The target is the IrrE N-terminal-like domain-containing protein from Thermotoga.

Target sequence: MINLELGKDFLDRFTKVCEFLRVEPSLDVVVFECESLEEFHEITGMPYHTGGVYHEGVIYTQPLDVLRRKNSLEATILHELLHHVLEMYFDLPRWMEEGVVLAVLGVKPEEVFGYHRDCLLRFMEKVRYEEIPDLVDRYRRSSVERR

Starting minibinder sequence: KIYSGPQFKSEEDKEVYKEFIKLVENEESPEETIKKLESLIKKLSKKEPYARRIFKRLLELYKYRLKRKQQ

Here is the predicted structure of the unmutated complex.
């Protein structure tokens, strides 16, 4: 149940992105809120500027109060939830999956750093926005995951 | 702390999940809690391998927090 800090606009946006990617929306995840930035870093290995991480059905987040103060809670959850649905339907190269997520969310290269920026730049060099649905479909799994 | 969960087809599995979350959030008796969580994982239907993997991960995270508190 993800209705606690996520409004109708979040769900509408998520649904529209899923329609664009030709996948069914799925909220079949667990959000694990870390108690501190230190715990988040220890569990995920990610730098403190990263708000969340998705791995095998679990979205790990920094403390939700921190994300709310940064006004980034919904963007963080949406980012990780897109990893969930992409991994459910497609077997994408890691850099490409990251590129797709950033591109469909309208993230600009100057808004991200490090690995994320490298993925986005590499993706934009090779793929126009309107080509994304056909591109990901080339990597569609032969069996749909039950979830 | 946990705002969403696996989608279950059976009410029995949905109840197992709810009980698991309550135990994870209530840390009054760590050794008994671990045994109860392990038992709940075994109760989860074999047709729910995705949920079973999530429960096992949550159990690992519970144990991790326990170790941190003891240090």
């Amino acid at each position: 149940m993800i209705n606690l800090e996520l409004g109708k606009d979040f769900l509408d946006r998520f649904t529209k992105v899923c329609e664009f990617l030709r996948v069914e929306p799925s909220l079949d995840v667990v959000v694990f809120e870390c108690e501190s930035l230190e715990e988040f870093h220890e569990i995920t290995g990610m730098p403190y500027h990263t708000g969340g991480v998705y791995h095998e059905g679990v979205i790990y987040t920094q403390p939700l109060d921190v994300l709310r103060r940064k006004n980034s809670l919904e963007a963080t959850i949406l980012h990780e939830l897109l990893h969930h649905v992409l991994e459910m339907y497609f077997d994408l190269p890691r850099w490409m999956e990251e590129g797709v997520v950033l591109a469909v969310l309208g993230v600009k290269p100057e808004e991200v750093f490090g690995y994320h920026r490298d993925c986005l730049l590499r993706f934009m060099e090779k793929v126009r926005y309107e080509e994304i649905p056909d591109l990901v479909d080339r990597y569609r799994r032969s069996s749909v995951e039950r979830r | 702390k946990i705002y969403s969960g696996p989608q279950f087809k059976s009410e029995e599995d949905k109840e197992v999940y709810k009980e698991f979350i309550k135990l994870v959030e209530n840390e009054e008796s760590p050794e008994e809690t671990i045994k109860k969580l392990e038992s709940l994982i075994k109760k989860l239907s074999k047709k729910e391998p995705y949920a079973r993997r999530i429960f096992k991960r949550l159990l690992e995270l519970y144990k991790y927090r326990l170790k941190r508190k003891q240090q």

Every structure and every judgment of binding here is a prediction from a modeled interface, not a measurement.

In simulations of the complex, the binder carrying G5→F + Y50→R is predicted to bind more favorably than the starting design. In a binder loop, G5 offers only a backbone hydrogen bond to target V29, whereas F5 lies against target L6, L27, V29 and V31. In the binder's third helix, R50 keeps the tyrosine's hydrogen bond to the backbone of target D28, and trades contact with G57 and R147 for a salt bridge to D28 and a hydrogen bond to H84. Either the nonpolar contact or the charge pairing could explain the gain. Both edits enter the working design.

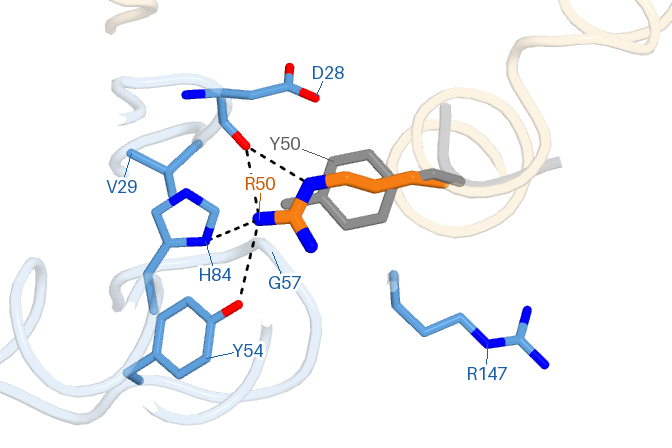
Y50→R near target D28, G57, H84 and R147, with the old side chain in gray, the new one in orange and target residues in blue. These views use one predicted model apiece and draw its polar contacts as dashes; the text follows the consensus of the predictions, so the two can differ.

The predicted binding verdict for R57→I in the binder is steady. This third-helix arginine hydrogen-bonds to target Y60. Isoleucine cannot, but it rests against target V58, while binder R53 picks up a salt bridge with target E56. The gains may simply offset the loss, and the working design keeps R57.

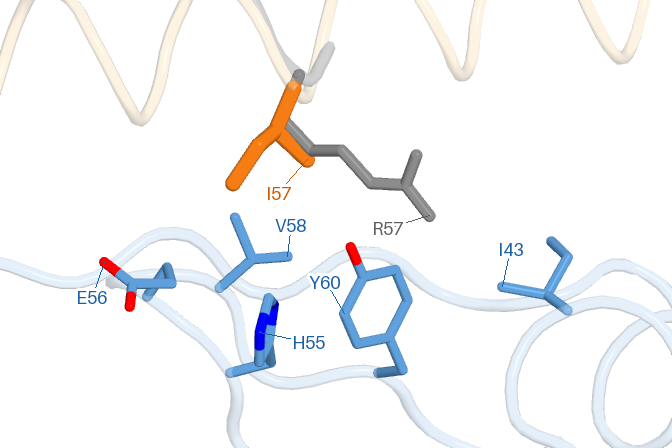
R57→I beside target E56, V58 and Y60.

With R57→Y under evaluation, the result is predicted to be a far looser binder than the working design. Where arginine has a defined hydrogen bond to target Y60, the tyrosine variant cannot be placed reliably, so its contacts offer no explanation. Since isoleucine is tolerated, the missing bond alone is an unlikely cause; perhaps the broad, rigid ring does not fit. R57 stays.

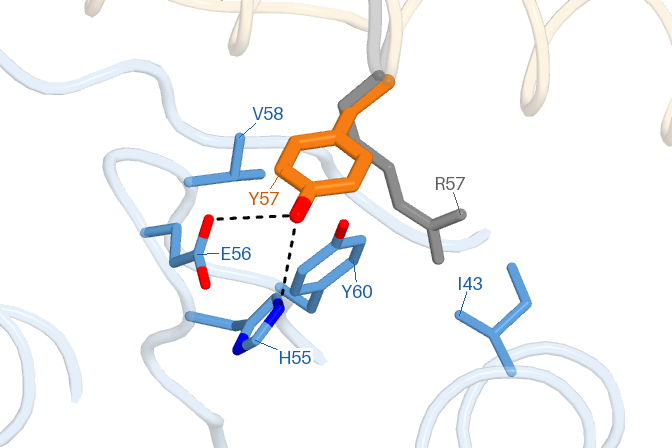
R57→Y with target I43, V58 and Y60.

In the model, Y64→L renders the binder no more or less sticky toward the target. From the third helix, Y64 lies against target E39, E42 and I43 and hydrogen-bonds to E42, while leucine makes no lasting contact. Binder K69 gains a salt bridge with target E35, which might compensate, or the tyrosine may contribute less than its contacts suggest. The edit is not kept.

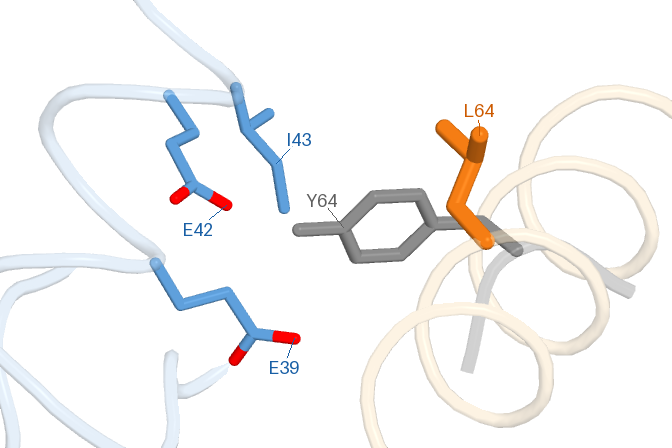
Y64→L opposite target E39, E42 and I43.

When simulated with the target, the L61→W variant is expected to bind far less favorably than the working design. L61, in the third helix, nestles among target F32, I43 and Y60, a hydrophobic cluster well suited to leucine. No trustworthy arrangement emerges with tryptophan, so crowding by its much larger side chain is only an inference. The working design retains L61.

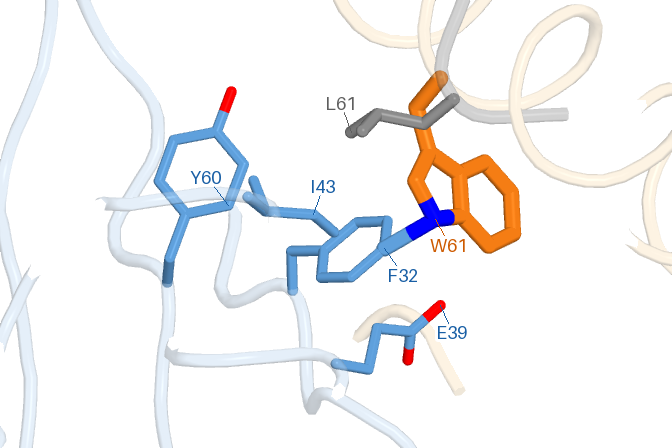
L61→W among target F32, I43 and Y60.

For P6→L, the computed verdict is improved binding. Proline in this binder loop only grazes target N3, but leucine settles against target D28, V29 and V30. Its neighbors shift too: binder Y3 exchanges packing against target I2 and E33 for N3, and binder F5 exchanges target L6 for M1 and L4. Leucine brings a longer nonpolar side chain and a backbone NH that proline lacks, and either may help the loop lie along the target's strand. The edit joins the working design.

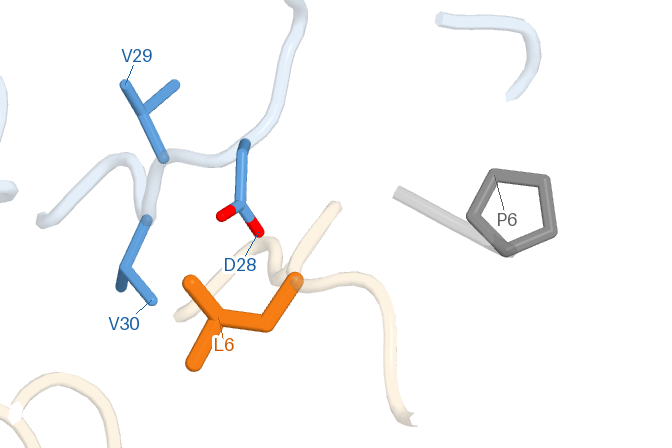
P6→L by target D28, V29 and V30, with the old binder laid onto the new pose.

The design with K1→Y + R65→T is expected to be a looser binder than the working design. In the binder's strand, Y1 preserves the backbone hydrogen bond to target E33 and adds contact with target I2. In the third helix, R65 lies against target F32, hydrogen-bonds to the E33 backbone and forms salt bridges with E35 and E39; threonine merely brushes F32 and E39. Losing that network is the likelier cause, though this pair cannot establish it. Neither edit is kept.

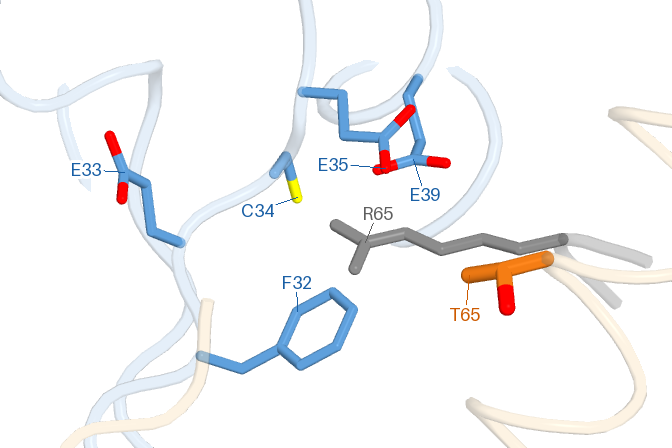
R65→T facing target F32, E33, E35 and E39.

Q7→Y leaves the binder's predicted stickiness about where it was. Both residues hydrogen-bond to target D28 through the backbone of the binder's loop. A backbone contact can survive a change of side chain, which probably explains the indifference. Q7 remains.

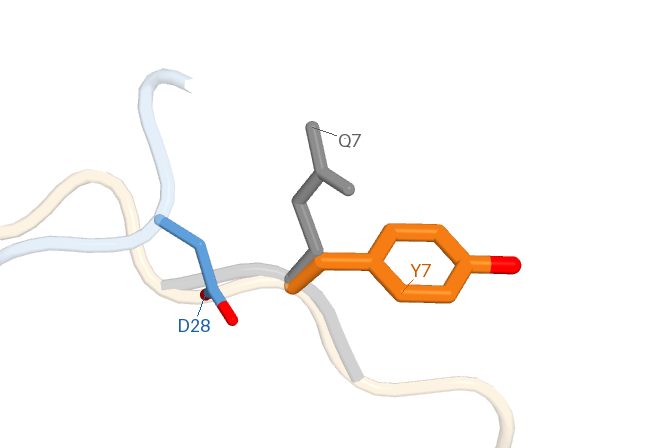
Q7→Y next to target D28.

In simulations, the Y64→A variant is predicted to bind about as favorably as the working design. Alanine gives up the tyrosine's contacts with target E39, E42 and I43, and binder R65 also loses its hold on target F32 and the E33 backbone. The contacts do not explain why this costs so little. With leucine and alanine both tolerated, the ring appears dispensable, although the working design keeps Y64.

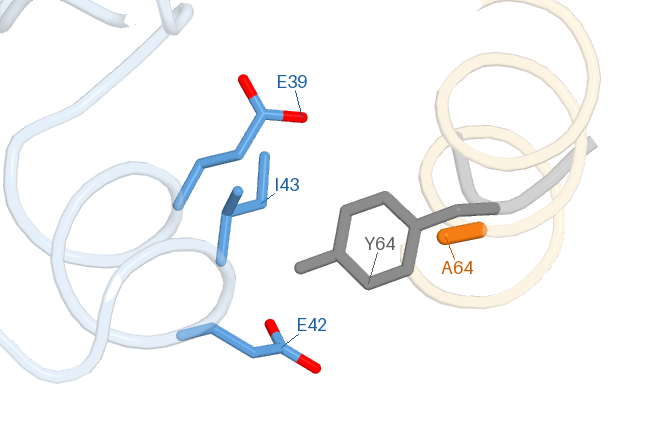
Y64→A alongside target E39, E42 and I43.

The modeled verdict on R65→Q is that binding holds steady. Glutamine gives up the salt bridges to target E35 and E39 and the bond to the E33 backbone, yet it still lies against F32 and E39 and hydrogen-bonds to E39. A long polar side chain therefore seems sufficient here, even without a charge. R65 is retained.

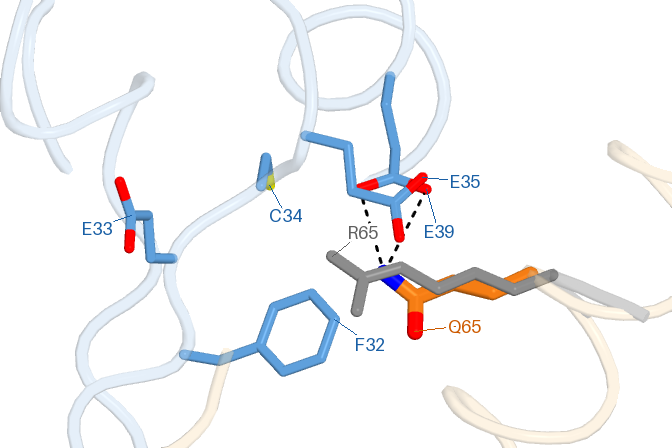
R65→Q near target F32, E35 and E39.

Under evaluation next is Y3→V + R68→Y, predicted to give a looser binder than the working design. In the binder's strand, Y3 spreads over target N3, L4, V31 and L64 and hydrogen-bonds to E33. Valine keeps the backbone bond to V31 but otherwise meets only target I2. Near the end of the third helix, Y68 replaces the arginine's packing and salt bridge at target E39 with a hydrogen bond to E38. Lost aromatic surface, lost charge or both could be responsible, and both edits are dropped.

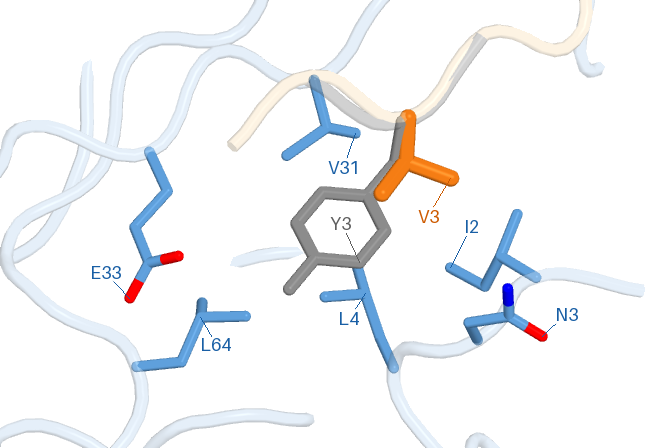
Y3→V with target I2, N3, L4, V31, E33 and L64.

R65→V renders the modeled binder less sticky toward the target. Valine only skims target F32, E35 and E39, with none of the arginine's salt bridges or hydrogen bonding, and binder Y64 loses contact with target E39. Read alongside glutamine and threonine, this single edit suggests that short, branched side chains lack the reach this position needs. The working design keeps R65.

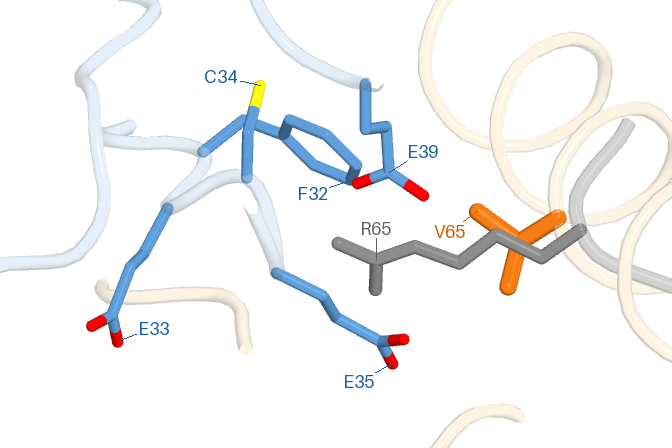
R65→V opposite target F32, E35 and E39.

In the simulated complex, the Y3→K + R57→V variant is predicted to bind less favorably than the working design. K3 retains the backbone bond to target V31 but none of the tyrosine's packing or its bond to target E33. V57 scarcely reaches target Y60, the arginine's hydrogen-bond partner. Because isoleucine is tolerated at 57 and both designs lacking Y3 fare worse, suspicion falls on position 3, although it is never edited alone. Neither edit is carried forward.

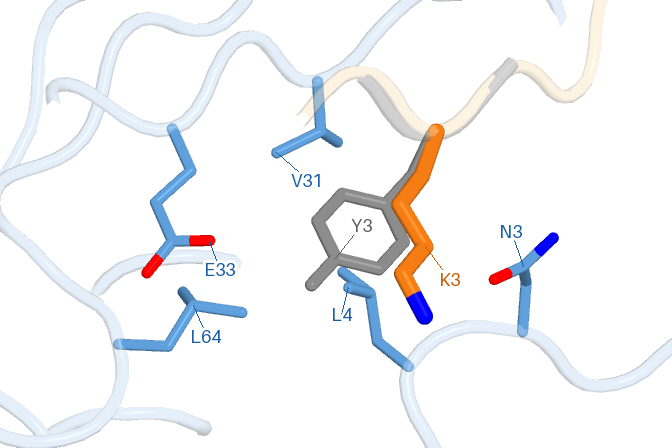
Y3→K beside target N3, L4, V31, E33 and L64.

For R68→K, the predicted verdict is essentially unchanged binding. Arginine leans on target E39 and forms a salt bridge with it, while lysine pairs with target E42 instead. This target helix offers several glutamates, so either flexible, positive side chain can apparently find a partner. R68 stays in place.

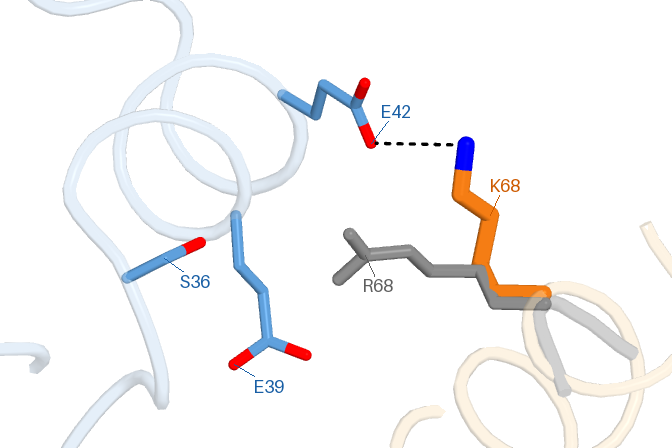
R68→K near target S36, E39 and E42.

The edit being evaluated is K56→E, and the result is predicted to be a tighter binder than the working design. Neither residue at this third-helix position keeps in contact with the target. Elsewhere, binder F5 gains contact with target L27, binder Y62 meets target F32, and binder K69 forms a salt bridge with target E35. Meanwhile binder I2 loses target F32, and binder R50 loses target R146 and R147. No direct contact explains the gain; the charge reversal may act indirectly, perhaps by easing repulsion within a helix rich in lysine and arginine. E56 enters the working design.

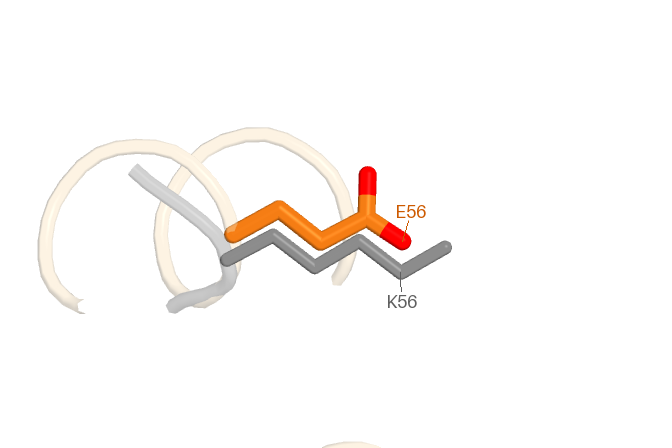
K56→E, with no target residue close enough to be drawn.

In the model, F5→K makes the binder neither more nor less sticky. Lysine loses the ring's contacts with target M1 and L4 but still rests on L27 and keeps the backbone bond to V29. Its hydrocarbon stem may supply enough nonpolar surface, so an aromatic ring seems unnecessary at this loop position. The working design keeps F5.

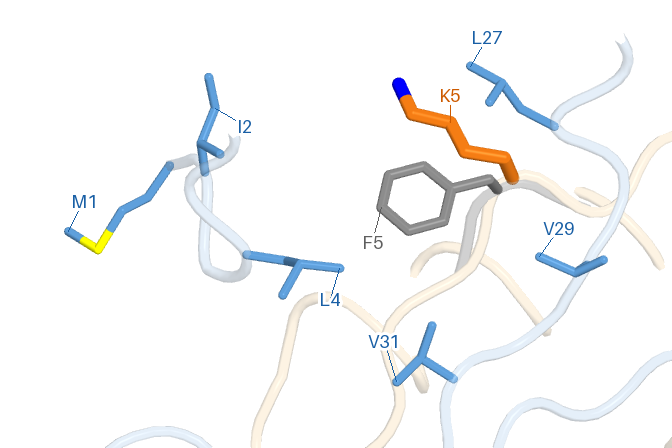
F5→K among target M1, L4, L27 and V29.

In simulations of the complex, the I2→F + R50→Y variant is predicted to bind far less favorably than the working design. In the binder's strand, F2 presses against target V30 and F32, which isoleucine only grazes. Y50 keeps the bond to the backbone of target D28 and lies against D28, G57, R146 and R147, but the salt bridge is gone. Binder Y62 also loses target F32. The missing charge pair would fit the earlier gain when R50 arrived, though F2 could also be disturbing its neighbors. Added contact evidently does not guarantee a better prediction, and neither edit is kept.

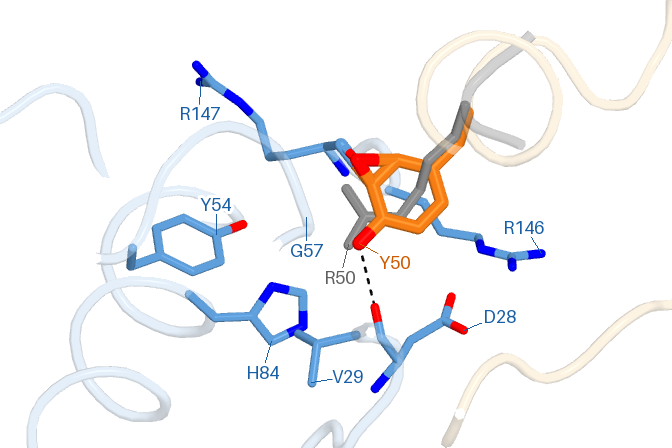
R50→Y by target D28, G57, R146 and R147.

The best design overall carries G5→F + P6→L + Y50→R + K56→E. It is predicted to bind far better than the start, with a confidently modeled interface.

Its sequence is: KIYSFLQFKSEEDKEVYKEFIKLVENEESPEETIKKLESLIKKLSKKEPRARRIFERLLELYKYRLKRKQQ

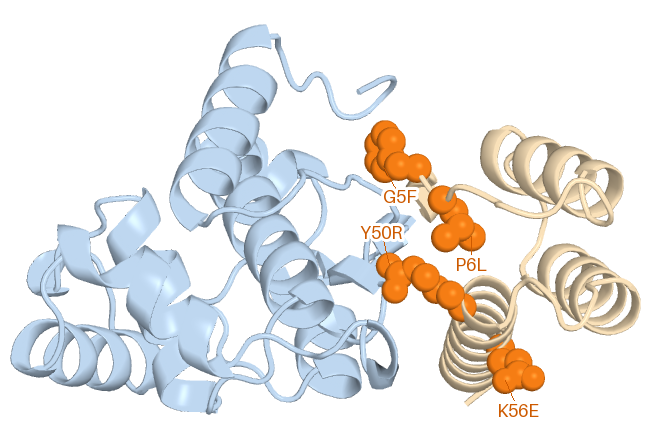
The whole final complex, with the target in pale blue, the binder in pale orange and side chains that differ from the start as orange spheres.

Against this target, the predictions favor a binder whose opening strand and loop run along target residues 28 to 33, held by backbone hydrogen bonds from binder positions 1, 3, 5, 6 and 7. They prefer leucine to proline at 6, beside target V30, and appear to favor tyrosine at 3, although that evidence comes from paired edits. Position 5 accepts phenylalanine or lysine, and position 7 glutamine or tyrosine.

On the third helix, the favored design sets nonpolar I54 and L58 against target V30, though neither is varied, and a medium-sized leucine at 61 among target F32, I43 and Y60. Around that core, the predictions favor a long polar residue at 65, arginine or glutamine, reaching target F32 and E39, and probably arginine at 50 to pair with target D28. Away from the contact surface, glutamate is preferred to lysine at 56. Arginine or isoleucine serves at 57, either arginine or lysine serves at 68, and 64 tolerates smaller residues. The clearest things to avoid, by these predictions, are tyrosine at 57, tryptophan at 61 and a short, branched side chain at 65, along with phenylalanine at 2 combined with tyrosine at 50.